Target, a plastid lipid-associated protein/fibrillin conserved domain-containing protein from Sphingomonadales: MRHASVIKQELAALGAETEVGFRAGPAATARIRELAAELEGMNPTPEPARAASLLRGRWRLLYSNFELQRRTTLAQLSTRLLPADPVEVVELYNEVDPRTGIYDNVINILFDDGTPGMVVMCGRYEAEDDQTIDIRYSDALLIGPGAPVRIPSTTARVSSLRTEVTYLDDGFRLVRGAYGSLYVLERLDPSPMLWSRDS

Starting design, an 88-residue minibinder: MKTKKEELKELQNELLRKLFRAMGEEDSEEAKELIELADDQAEEEQEAELEEAIEETESLLEEVDEMGGGDKETLFKIIRRLLNLIFF

Predicted structure:
Amino acid sequence: MRHASVIKQELAALGAETEVGFRAGPAATARIRELAAELEGMNPTPEPARAASLLRGRWRLLYSNFELQRRTTLAQLSTRLLPADPVEVVELYNEVDPRTGIYDNVINILFDDGTPGMVVMCGRYEAEDDQTIDIRYSDALLIGPGAPVRIPSTTARVSSLRTEVTYLDDGFRLVRGAYGSLYVLERLDPSPMLWSRDS
Amino acid sequence: MKTKKEELKELQNELLRKLFRAMGEEDSEEAKELIELADDQAEEEQEAELEEAIEETESLLEEVDEMGGGDKETLFKIIRRLLNLIFF
């Protein structure tokens, strides 16, 4: 039986090699799937959806089997709440604050002229059961060189269909969503940045 | 005359219905909700991108037709691509 740390190191290496999954071929995809399943069998947290102190923080996405392209639009990053301006995805994060139920997806972007920006899908979560969280997104937030732009959602269609925390420890998290979605995350900071909640 | 947005919606509807039929869930509430989501996404699509979206959807339809049932992961990949599922 292998140590979880070795599996996590290999997952991180494959995440880097595949550029978060943007450049994942079949062999890398299959290997990541195997490693994720093995790590899930070693989950040290029996009720991960309720483990607030472990969930809290700023989490970097290391890998997903999403079908997103690196060259995309603000619209595609924001469920069409923002206009279809072309952008490049630089890095993706998830920021979680269980005290308030905050669950934000944060995407660092570059505009065509090289100007940096950030798209935040502002959400909240509740534990549905010991392993499952229910996420509702309410706003898209664009942070760029000008004043921030916030567009509230007029529908609830962006809510998570079902999201399971299948592995959780103090630095690593696996999440499985609808239709075979897999997300591999590492904790960058136990304190979130909370971009969507400037008060 | 049918607009490109109407054409895209019809293709996405056909694709989603076939995918859910292959999973035995053709008339489920989930299928209906995803068709509505796809319709909303197609309505918001930029005019310059509609031709590419139509061609991509037609290609996915051919892939589904050729599979004659297909393995579940392949069906899921198509759904993830069609709906742009990136929220974690």
């Amino acid at each position: 039986m292998r140590h979880a740390s070795v599996i996590k190191q290999e997952l991180a290496a494959l995440g880097a090699e595949t550029e978060v999954g943007f450049r994942a071929g079949p062999a890398a995809t299959a290997r990541i799937r195997e490693l994720a399943a093995e790590l899930e069998g070693m989950n040290p947290t029996p009720e991960p959806a309720r483990a607030a102190s472990l969930l809290r923080g700023r989490w970097r996405l290391l890998y997903s089997n999403f079908e997103l392209q690196r060259r995309t639009t603000l619209a595609q990053l924001s469920t069409r709440l923002l206009p279809a301006d072309p952008v490049e995805v630089v890095e993706l994060y998830n920021e979680v604050d269980p005290r308030t139920g905050i669950y934000d997806n944060v995407i660092n972007i570059l505009f065509d002229d090289g100007t940096p920006g950030m798209v935040v899908m502002c959400g909240r979560y509740e534990a549905e059961d010991d392993q499952t969280i229910d996420i509702r997104y309410s706003d898209a937030l664009l942070i760029g060189p000008g004043a921030p732009v916030r567009i509230p959602s007029t529908t609830a269609r962006v809510s998570s269909l079902r999201t399971e925390v299948t592995y959780l420890d103090d630095g690593f998290r696996l999440v499985r969503g609808a239709y075979g979605s897999l997300y591999v995350l590492e904790r960058l900071d136990p304190s979130p940045m909370l971009w969507s909640r400037d008060s | 005359m049918k607009t490109k947005k109407e054409e895209l919606k019809e293709l996405q509807n056909e694709l989603l219905r076939k995918l859910f039929r292959a999973m035995g869930e053709e008339d489920s509430e989930e299928a209906k909700e995803l068709i509505e989501l796809a319709d909303d996404q197609a309505e918001e699509e930029q005019e310059a991108e509609l031709e590419e979206a139509i061609e991509e959807t037609e290609s996915l339809l051919e892939e589904v037709d050729e599979m004659g049932g297909g393995d579940k992961e392949t069906l899921f990949k198509i759904i993830r691509r069609l709906l742009n599922l990136i929220f974690f």

The site combines loops with a largely hydrophobic pocket lined by strands. Binder helices 1, 2 and 4 gather around target Tyr179, helix 4 also meets target Glu67, and the end of helix 2 lies against target Arg80. The binder's C-terminal tail reaches into the pocket.

All structures and binding outcomes here are computed predictions, not experimental measurements. Each variant makes replacements in the reference, the best binder so far, and is compared with it.

## Variant 1: D40M+E73I

Problem: Is D40M+E73I a good idea or a bad idea for binding?

Solution: A bad idea; predicted binding drops. In helix 2, Met40 gains a contact with target Thr155, where Asp40 has no steady partner. In helix 4, Ile73 gives up the salt bridge from Glu73 to target Arg33. The lost charge pair may outweigh the new packing, but neither replacement is tested alone.

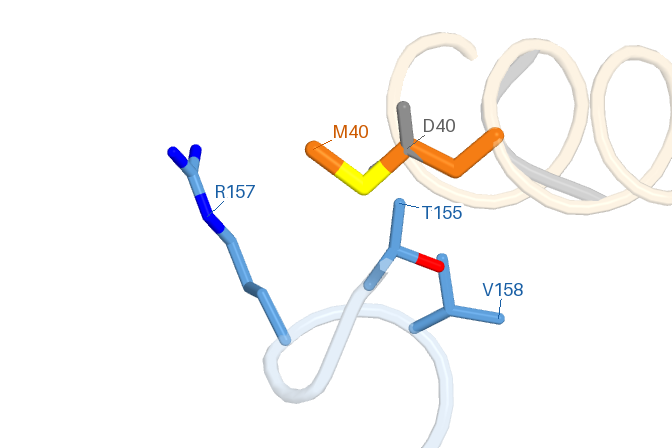
D40M near target Thr155 and Arg157, with the old binder overlaid on the new pose, the old side chain gray, the new one orange and target residues blue. Dashes in these pictures mark polar contacts in a single prediction; only those that persist from model to model count as bonds in the text.

## Variant 2: F88L

Problem: Could F88L give the binder a tighter hold on the target?

Solution: No, the predicted hold stays similar, and the reference keeps Phe88. At the tail's tip, leucine retains most pocket contacts and the backbone hydrogen bond to target Tyr103, though it misses target Tyr93 and Leu185. A smaller hydrophobic side chain apparently serves about as well as the ring.

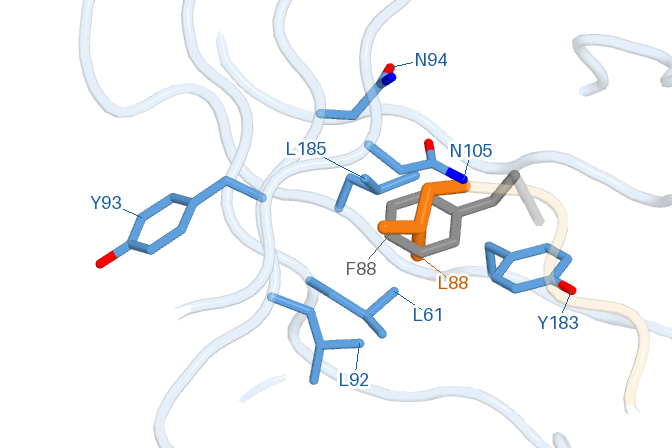
F88L among target Leu61, Leu92, Tyr93, Tyr183 and Leu185.

## Variant 3: L37E+L85R

Problem: Gain, loss or no change from L37E+L85R?

Solution: A large predicted loss. In the reference, Leu37 of helix 2 grazes target Arg157, and Leu85 of the tail rests on target Tyr179. The variant cannot be placed reliably, so its contacts are unknown. Putting charges in place of both leucines may disrupt hydrophobic packing, at the interface or within the binder.

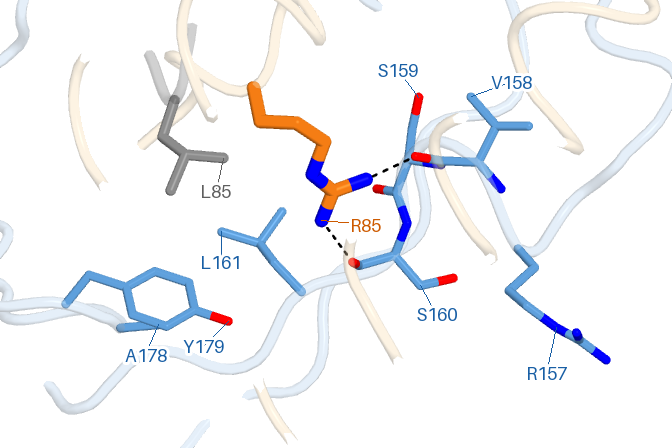
L85R with target Val158, Leu161, Ala178 and Tyr179.

## Variant 4: R80H

Problem: R80H: good idea or bad idea for binding?

Solution: Bad idea; computed affinity falls. Binder Arg80, in helix 4, hydrogen-bonds to the target backbone at Asn65 and Tyr179 and lies against Tyr179 and Ser181. Histidine touches target Glu67 and Ser181 and keeps the bond to Tyr179, but loses the Asn65 bond and the tyrosine packing. Binder Ile79 also leaves that tyrosine. Arginine's reach probably helps it span these loops.

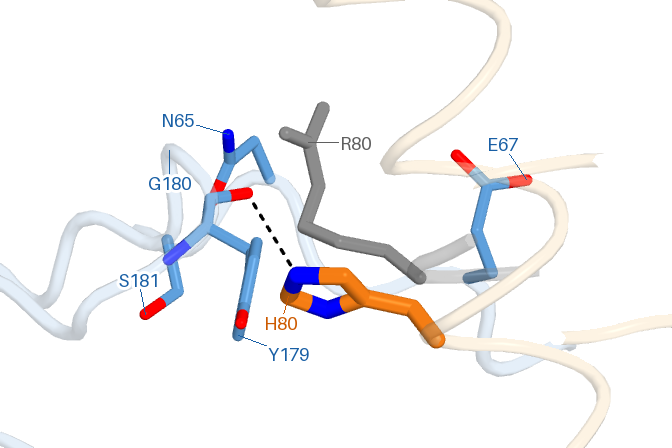
R80H beside target Asn65, Glu67, Tyr179 and Ser181.

## Variant 5: R81D+L85F

Problem: Could R81D+L85F tighten the binder's hold?

Solution: No, the modelled hold is looser. Asp81 keeps the contact of Arg81 with target Glu67 and adds hydrogen bonds there and to target Gln76. Position 85 moves from target Tyr179 to Phe66, Leu68 and Leu77. The whole binder shifts, gaining helix 2 contacts but losing the salt bridge to target Arg33 and the bond to target Asn65. The rearrangement seems to cost more than it returns.

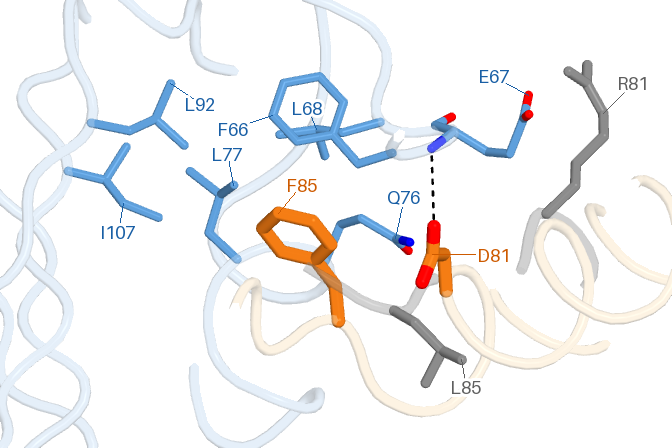
R81D+L85F with target Phe66, Glu67, Leu68, Gln76 and Leu77.

## Variant 6: F76M

Problem: Gain, loss or no change from F76M?

Solution: Essentially no predicted change, so Phe76 stays. Either side chain lies against target Tyr179 from helix 4, suggesting that flexible, nonpolar methionine can stand in for the ring. Binder Met23 and Glu25 also reach the tyrosine in this variant, without evident benefit.

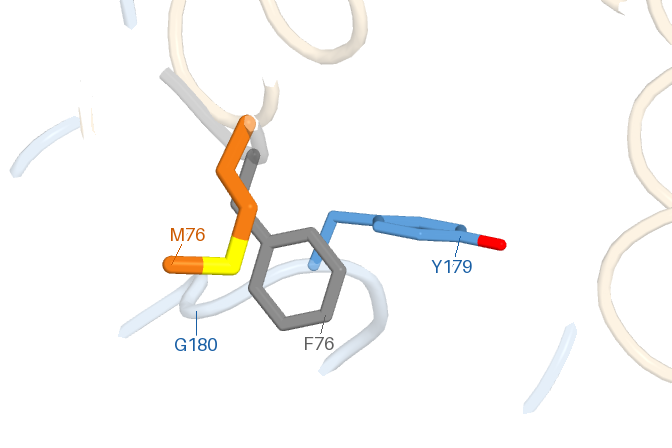
F76M next to target Tyr179 and Gly180.

## Variant 7: E30V

Problem: Is E30V a good or a bad idea?

Solution: A bad one; binding is expected to weaken. Glu30, in helix 2, both touches target Tyr179 and hydrogen-bonds to it. Valine keeps only the touch, and binder Arg80 stops lying against the ring. The tyrosine appears to favor a polar partner alongside its nonpolar neighbors.

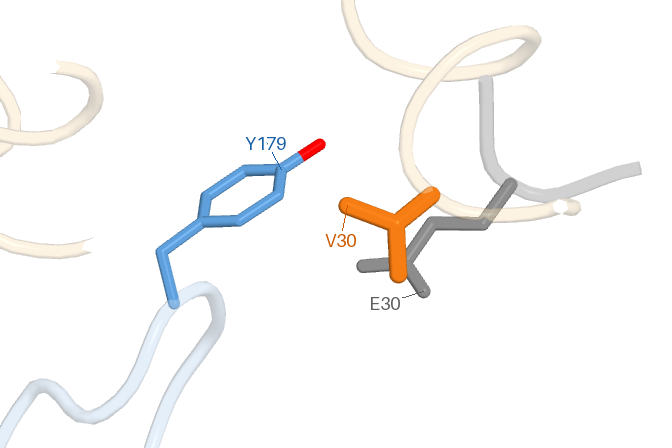
E30V at target Tyr179, with the old binder overlaid on the new pose.

## Variant 8: E44D+E49N

Problem: Could E44D+E49N give a tighter hold?

Solution: Yes, a tighter hold is predicted, and this becomes the reference. Glu44 in helix 2 only brushes target Arg80, and Glu49 in helix 3 has no lasting partner. Asp44 meets target Leu81 and hydrogen-bonds to Ser153 and Thr154. Asn49 rests on target Pro83 and bonds to the backbone of Leu82 and Ala84. Shorter polar side chains seem to fit these loops, though their separate shares are unknown. Binder Gln12 and Gln46 also gain bonds, to target Arg80 and Leu81 respectively.

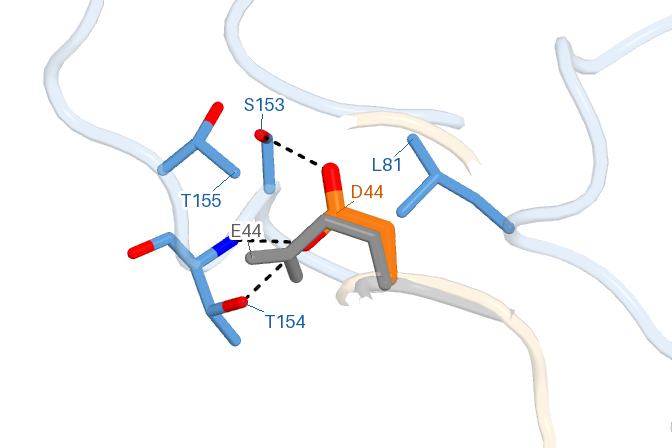
E44D near target Leu81, Ser153 and Thr154, with the old binder overlaid on the new pose.

## Variant 9: A42Q+N84Y

Problem: Gain, loss or no change from A42Q+N84Y?

Solution: A computed loss. Ala42 in helix 2 skims target Arg80, whereas Gln42 finds no steady contact. At the base of the tail, Tyr84 touches target Gln76, as Asn84 does, and extends to target Arg80, which loses its hydrogen bond from binder Gln12. Disturbance around that arginine may be the cost, and either replacement could cause it.

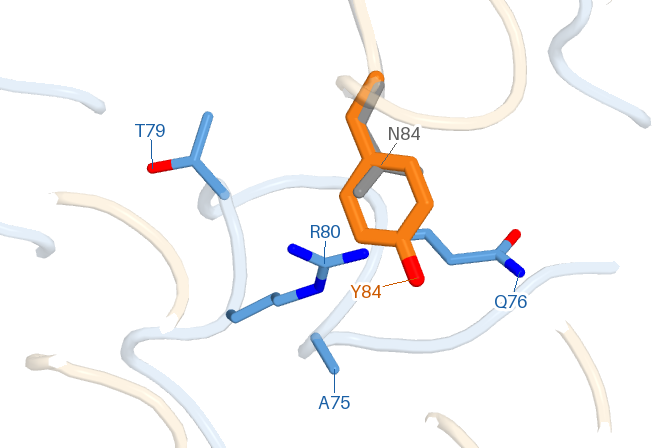
N84Y beside target Gln76, Thr79 and Arg80.

## Variant 10: N49L+R80I

Problem: N49L+R80I: good idea or bad idea?

Solution: Bad idea; predicted affinity declines. Leu49 loses the asparagine's bonds to the target backbone. Ile80 hardly reaches target Glu67, with which the reference's arginine forms a salt bridge, and drops the bonds to target Asn65 and Tyr179. Binder Lys77 picks up the salt bridge, but binder Glu30 and Leu34 leave the tyrosine. Both replacements remove hydrogen-bonding groups, so both plausibly contribute.

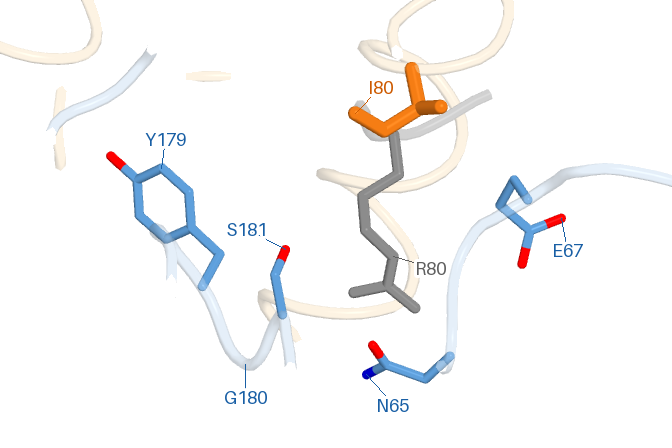
R80I among target Asn65, Glu67, Tyr179 and Ser181.

## Variant 11: E30L+I79L

Problem: Could E30L+I79L strengthen the hold on the target?

Solution: No, the computed hold loosens. Leu30 and, in helix 4, Leu79 still touch target Tyr179, but the hydrogen bond from Glu30 disappears, as does that from binder Gln12 to target Arg80. The parallel with E30V points to the missing glutamate, although I79L may also matter.

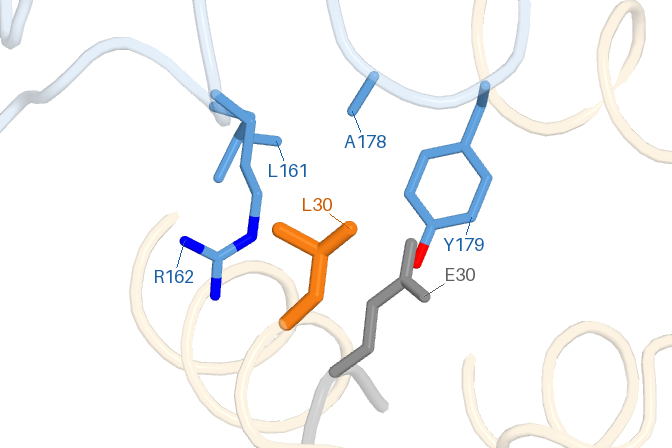
E30L near target Leu161, Ala178 and Tyr179.

## Variant 12: L37F+Q41L

Problem: Gain, loss or no change from L37F+Q41L?

Solution: A predicted gain, and both replacements enter the reference. Along helix 2, Phe37 takes over from Leu37 against target Leu161. Leu41 settles onto target Thr79, which Gln41 only grazes, and binder Asn84 gains a hydrogen bond to target Gln76. Together the pair probably buries more nonpolar surface on this face of the helix.

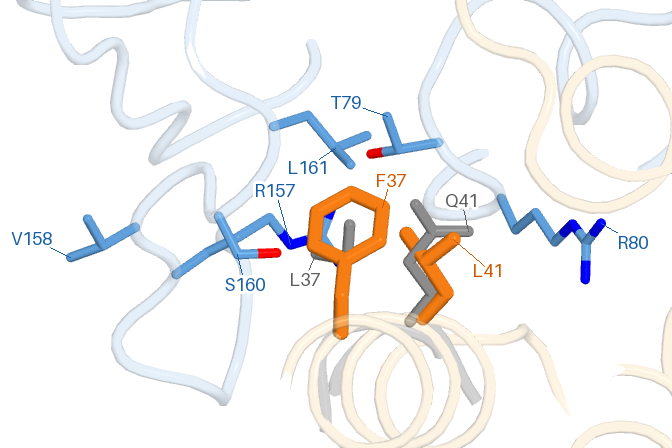
L37F+Q41L facing target Thr79, Arg80, Val158 and Leu161.

## Variant 13: Q46P

Problem: Is Q46P a good idea or a bad idea for binding?

Solution: A good idea; modelled affinity rises, and Pro46 is carried forward. In the loop after helix 2, Gln46 bonds to the backbone of target Leu81 and touches target Leu82. Proline exchanges these for packing against target Leu81. The contacts alone do not explain the gain; the rigid ring may steady the loop between binder Asp44 and Asn49.

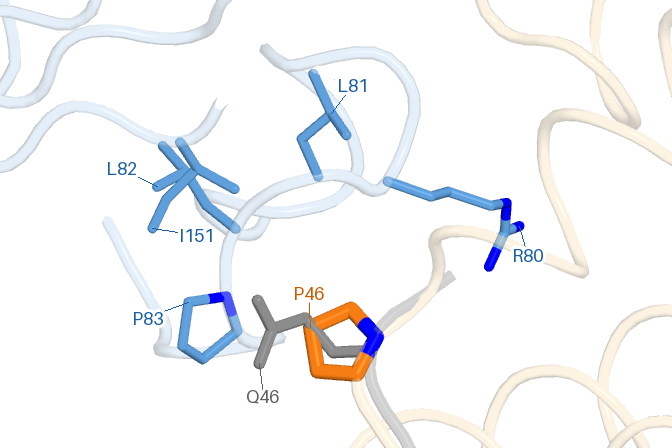
Q46P beside target Leu81, Leu82 and Pro83.

## Variant 14: N49S

Problem: Could N49S give the binder a tighter hold?

Solution: No, a much looser hold is predicted. Serine keeps the bond to the backbone of target Ala84, but loses asparagine's bond to target Leu82 and its packing on Pro83 and Ala84. Binder Pro46 now reaches target Pro83 without making up the difference. An amide, with separate donor and acceptor groups, can probably bridge this backbone as a short hydroxyl cannot.

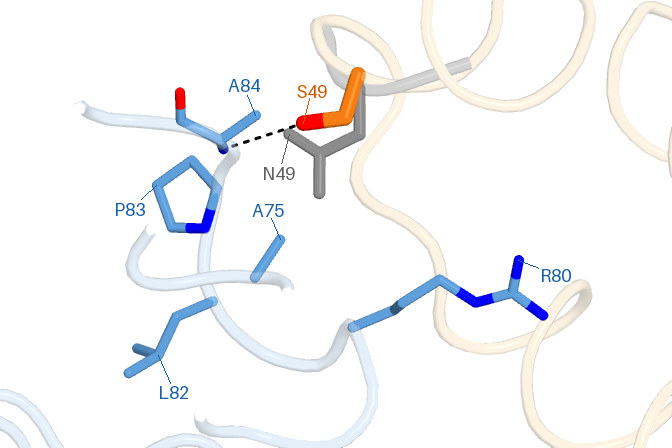
N49S alongside target Leu82, Pro83 and Ala84.

## Variant 15: F76M+I79M

Problem: Gain, loss or no change from F76M+I79M?

Solution: A loss in predicted binding. Both positions still touch target Tyr179, and binder Leu83 joins them, so the contacts offer no clear cause. F76M alone is neutral in an earlier reference, which casts suspicion on I79M or on having flexible methionines side by side.

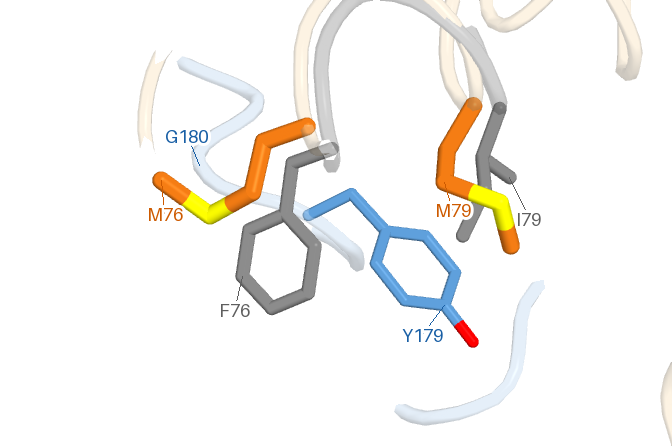
F76M+I79M next to target Tyr179 and Gly180.

## Variant 16: I79V+N84M

Problem: I79V+N84M: good idea or bad idea?

Solution: Bad idea; computed binding drops. Val79 preserves the isoleucine's contact with target Tyr179. Asn84 nestles against target Leu68 and Gln76, hydrogen-bonding to both, whereas Met84 merely touches Gln76. Losing those bonds is a likely cause, though the smaller valine may share responsibility.

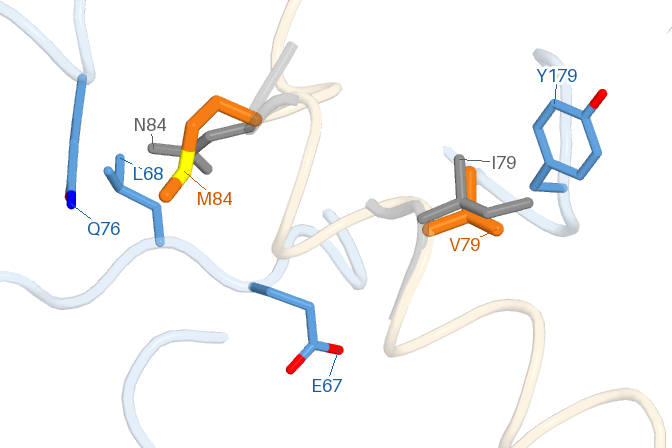
I79V+N84M with target Leu68, Gln76 and Tyr179.

## Variant 17: L41Y

Problem: Could L41Y tighten the hold?

Solution: No, the expected hold is looser, and Leu41 stays. Tyrosine keeps leucine's contact with target Thr79 and adds target Arg80, so lost contacts do not account for the result. The bulkier, more polar ring may fit this spot less comfortably.

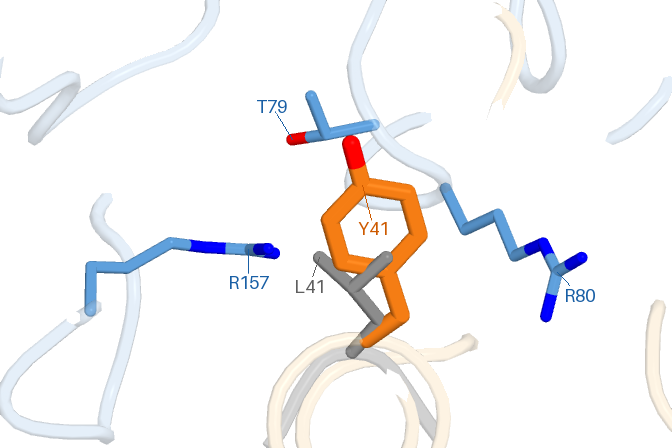
L41Y near target Thr79, Arg80 and Arg157.

## What the target wants

Variant 13 is the best overall, with predicted binding far better than the start's. It carries L37F+Q41L+E44D+Q46P+E49N.

Final sequence: MKTKKEELKELQNELLRKLFRAMGEEDSEEAKELIEFADDLAEDEPEANLEEAIEETESLLEEVDEMGGGDKETLFKIIRRLLNLIFF

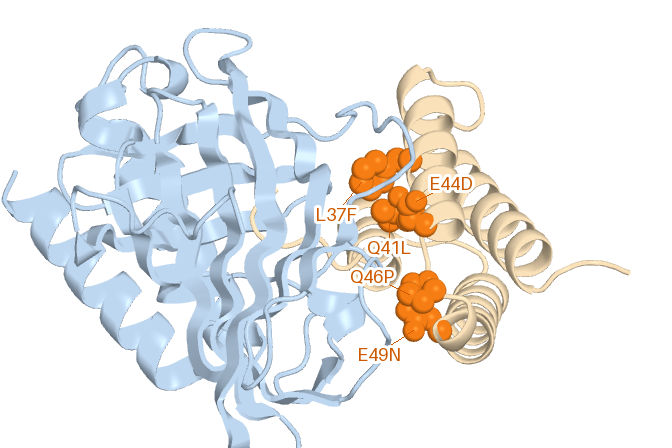
The whole final complex, with the target pale blue, the binder pale orange and side chains that differ from the start as orange spheres.

The predictions favor short polar side chains matched to the target's loops: binder Asp44 against target Ser153 to Thr155, with a salt bridge to Arg157, and binder Asn49 along target Leu82 to Ala84. Nearby they favor nonpolar packing, from binder Phe37 and Leu41 as a pair, and from Pro46.

Around target Tyr179, the preferred designs combine hydrophobic binder residues, including Phe76 and Ile79, with hydrogen bonds from binder Glu30 and Arg80. Binder Asn84 ties the base of a hydrophobic tail to target Leu68 and Gln76. The tail's exact placement is less certain, since binder Phe87 fills the pocket in the final model and Phe88 does so at the start.

The predictions disfavor nonpolar replacements for binder Glu30, serine at 49, histidine at 80 and tyrosine at 41. Paired replacements also caution against charges at 37 and 85, changing Ile79, or removing the amide at 84. Extra contacts alone do not reliably improve predicted binding, so side chains are best chosen for the length and polarity that each patch calls for.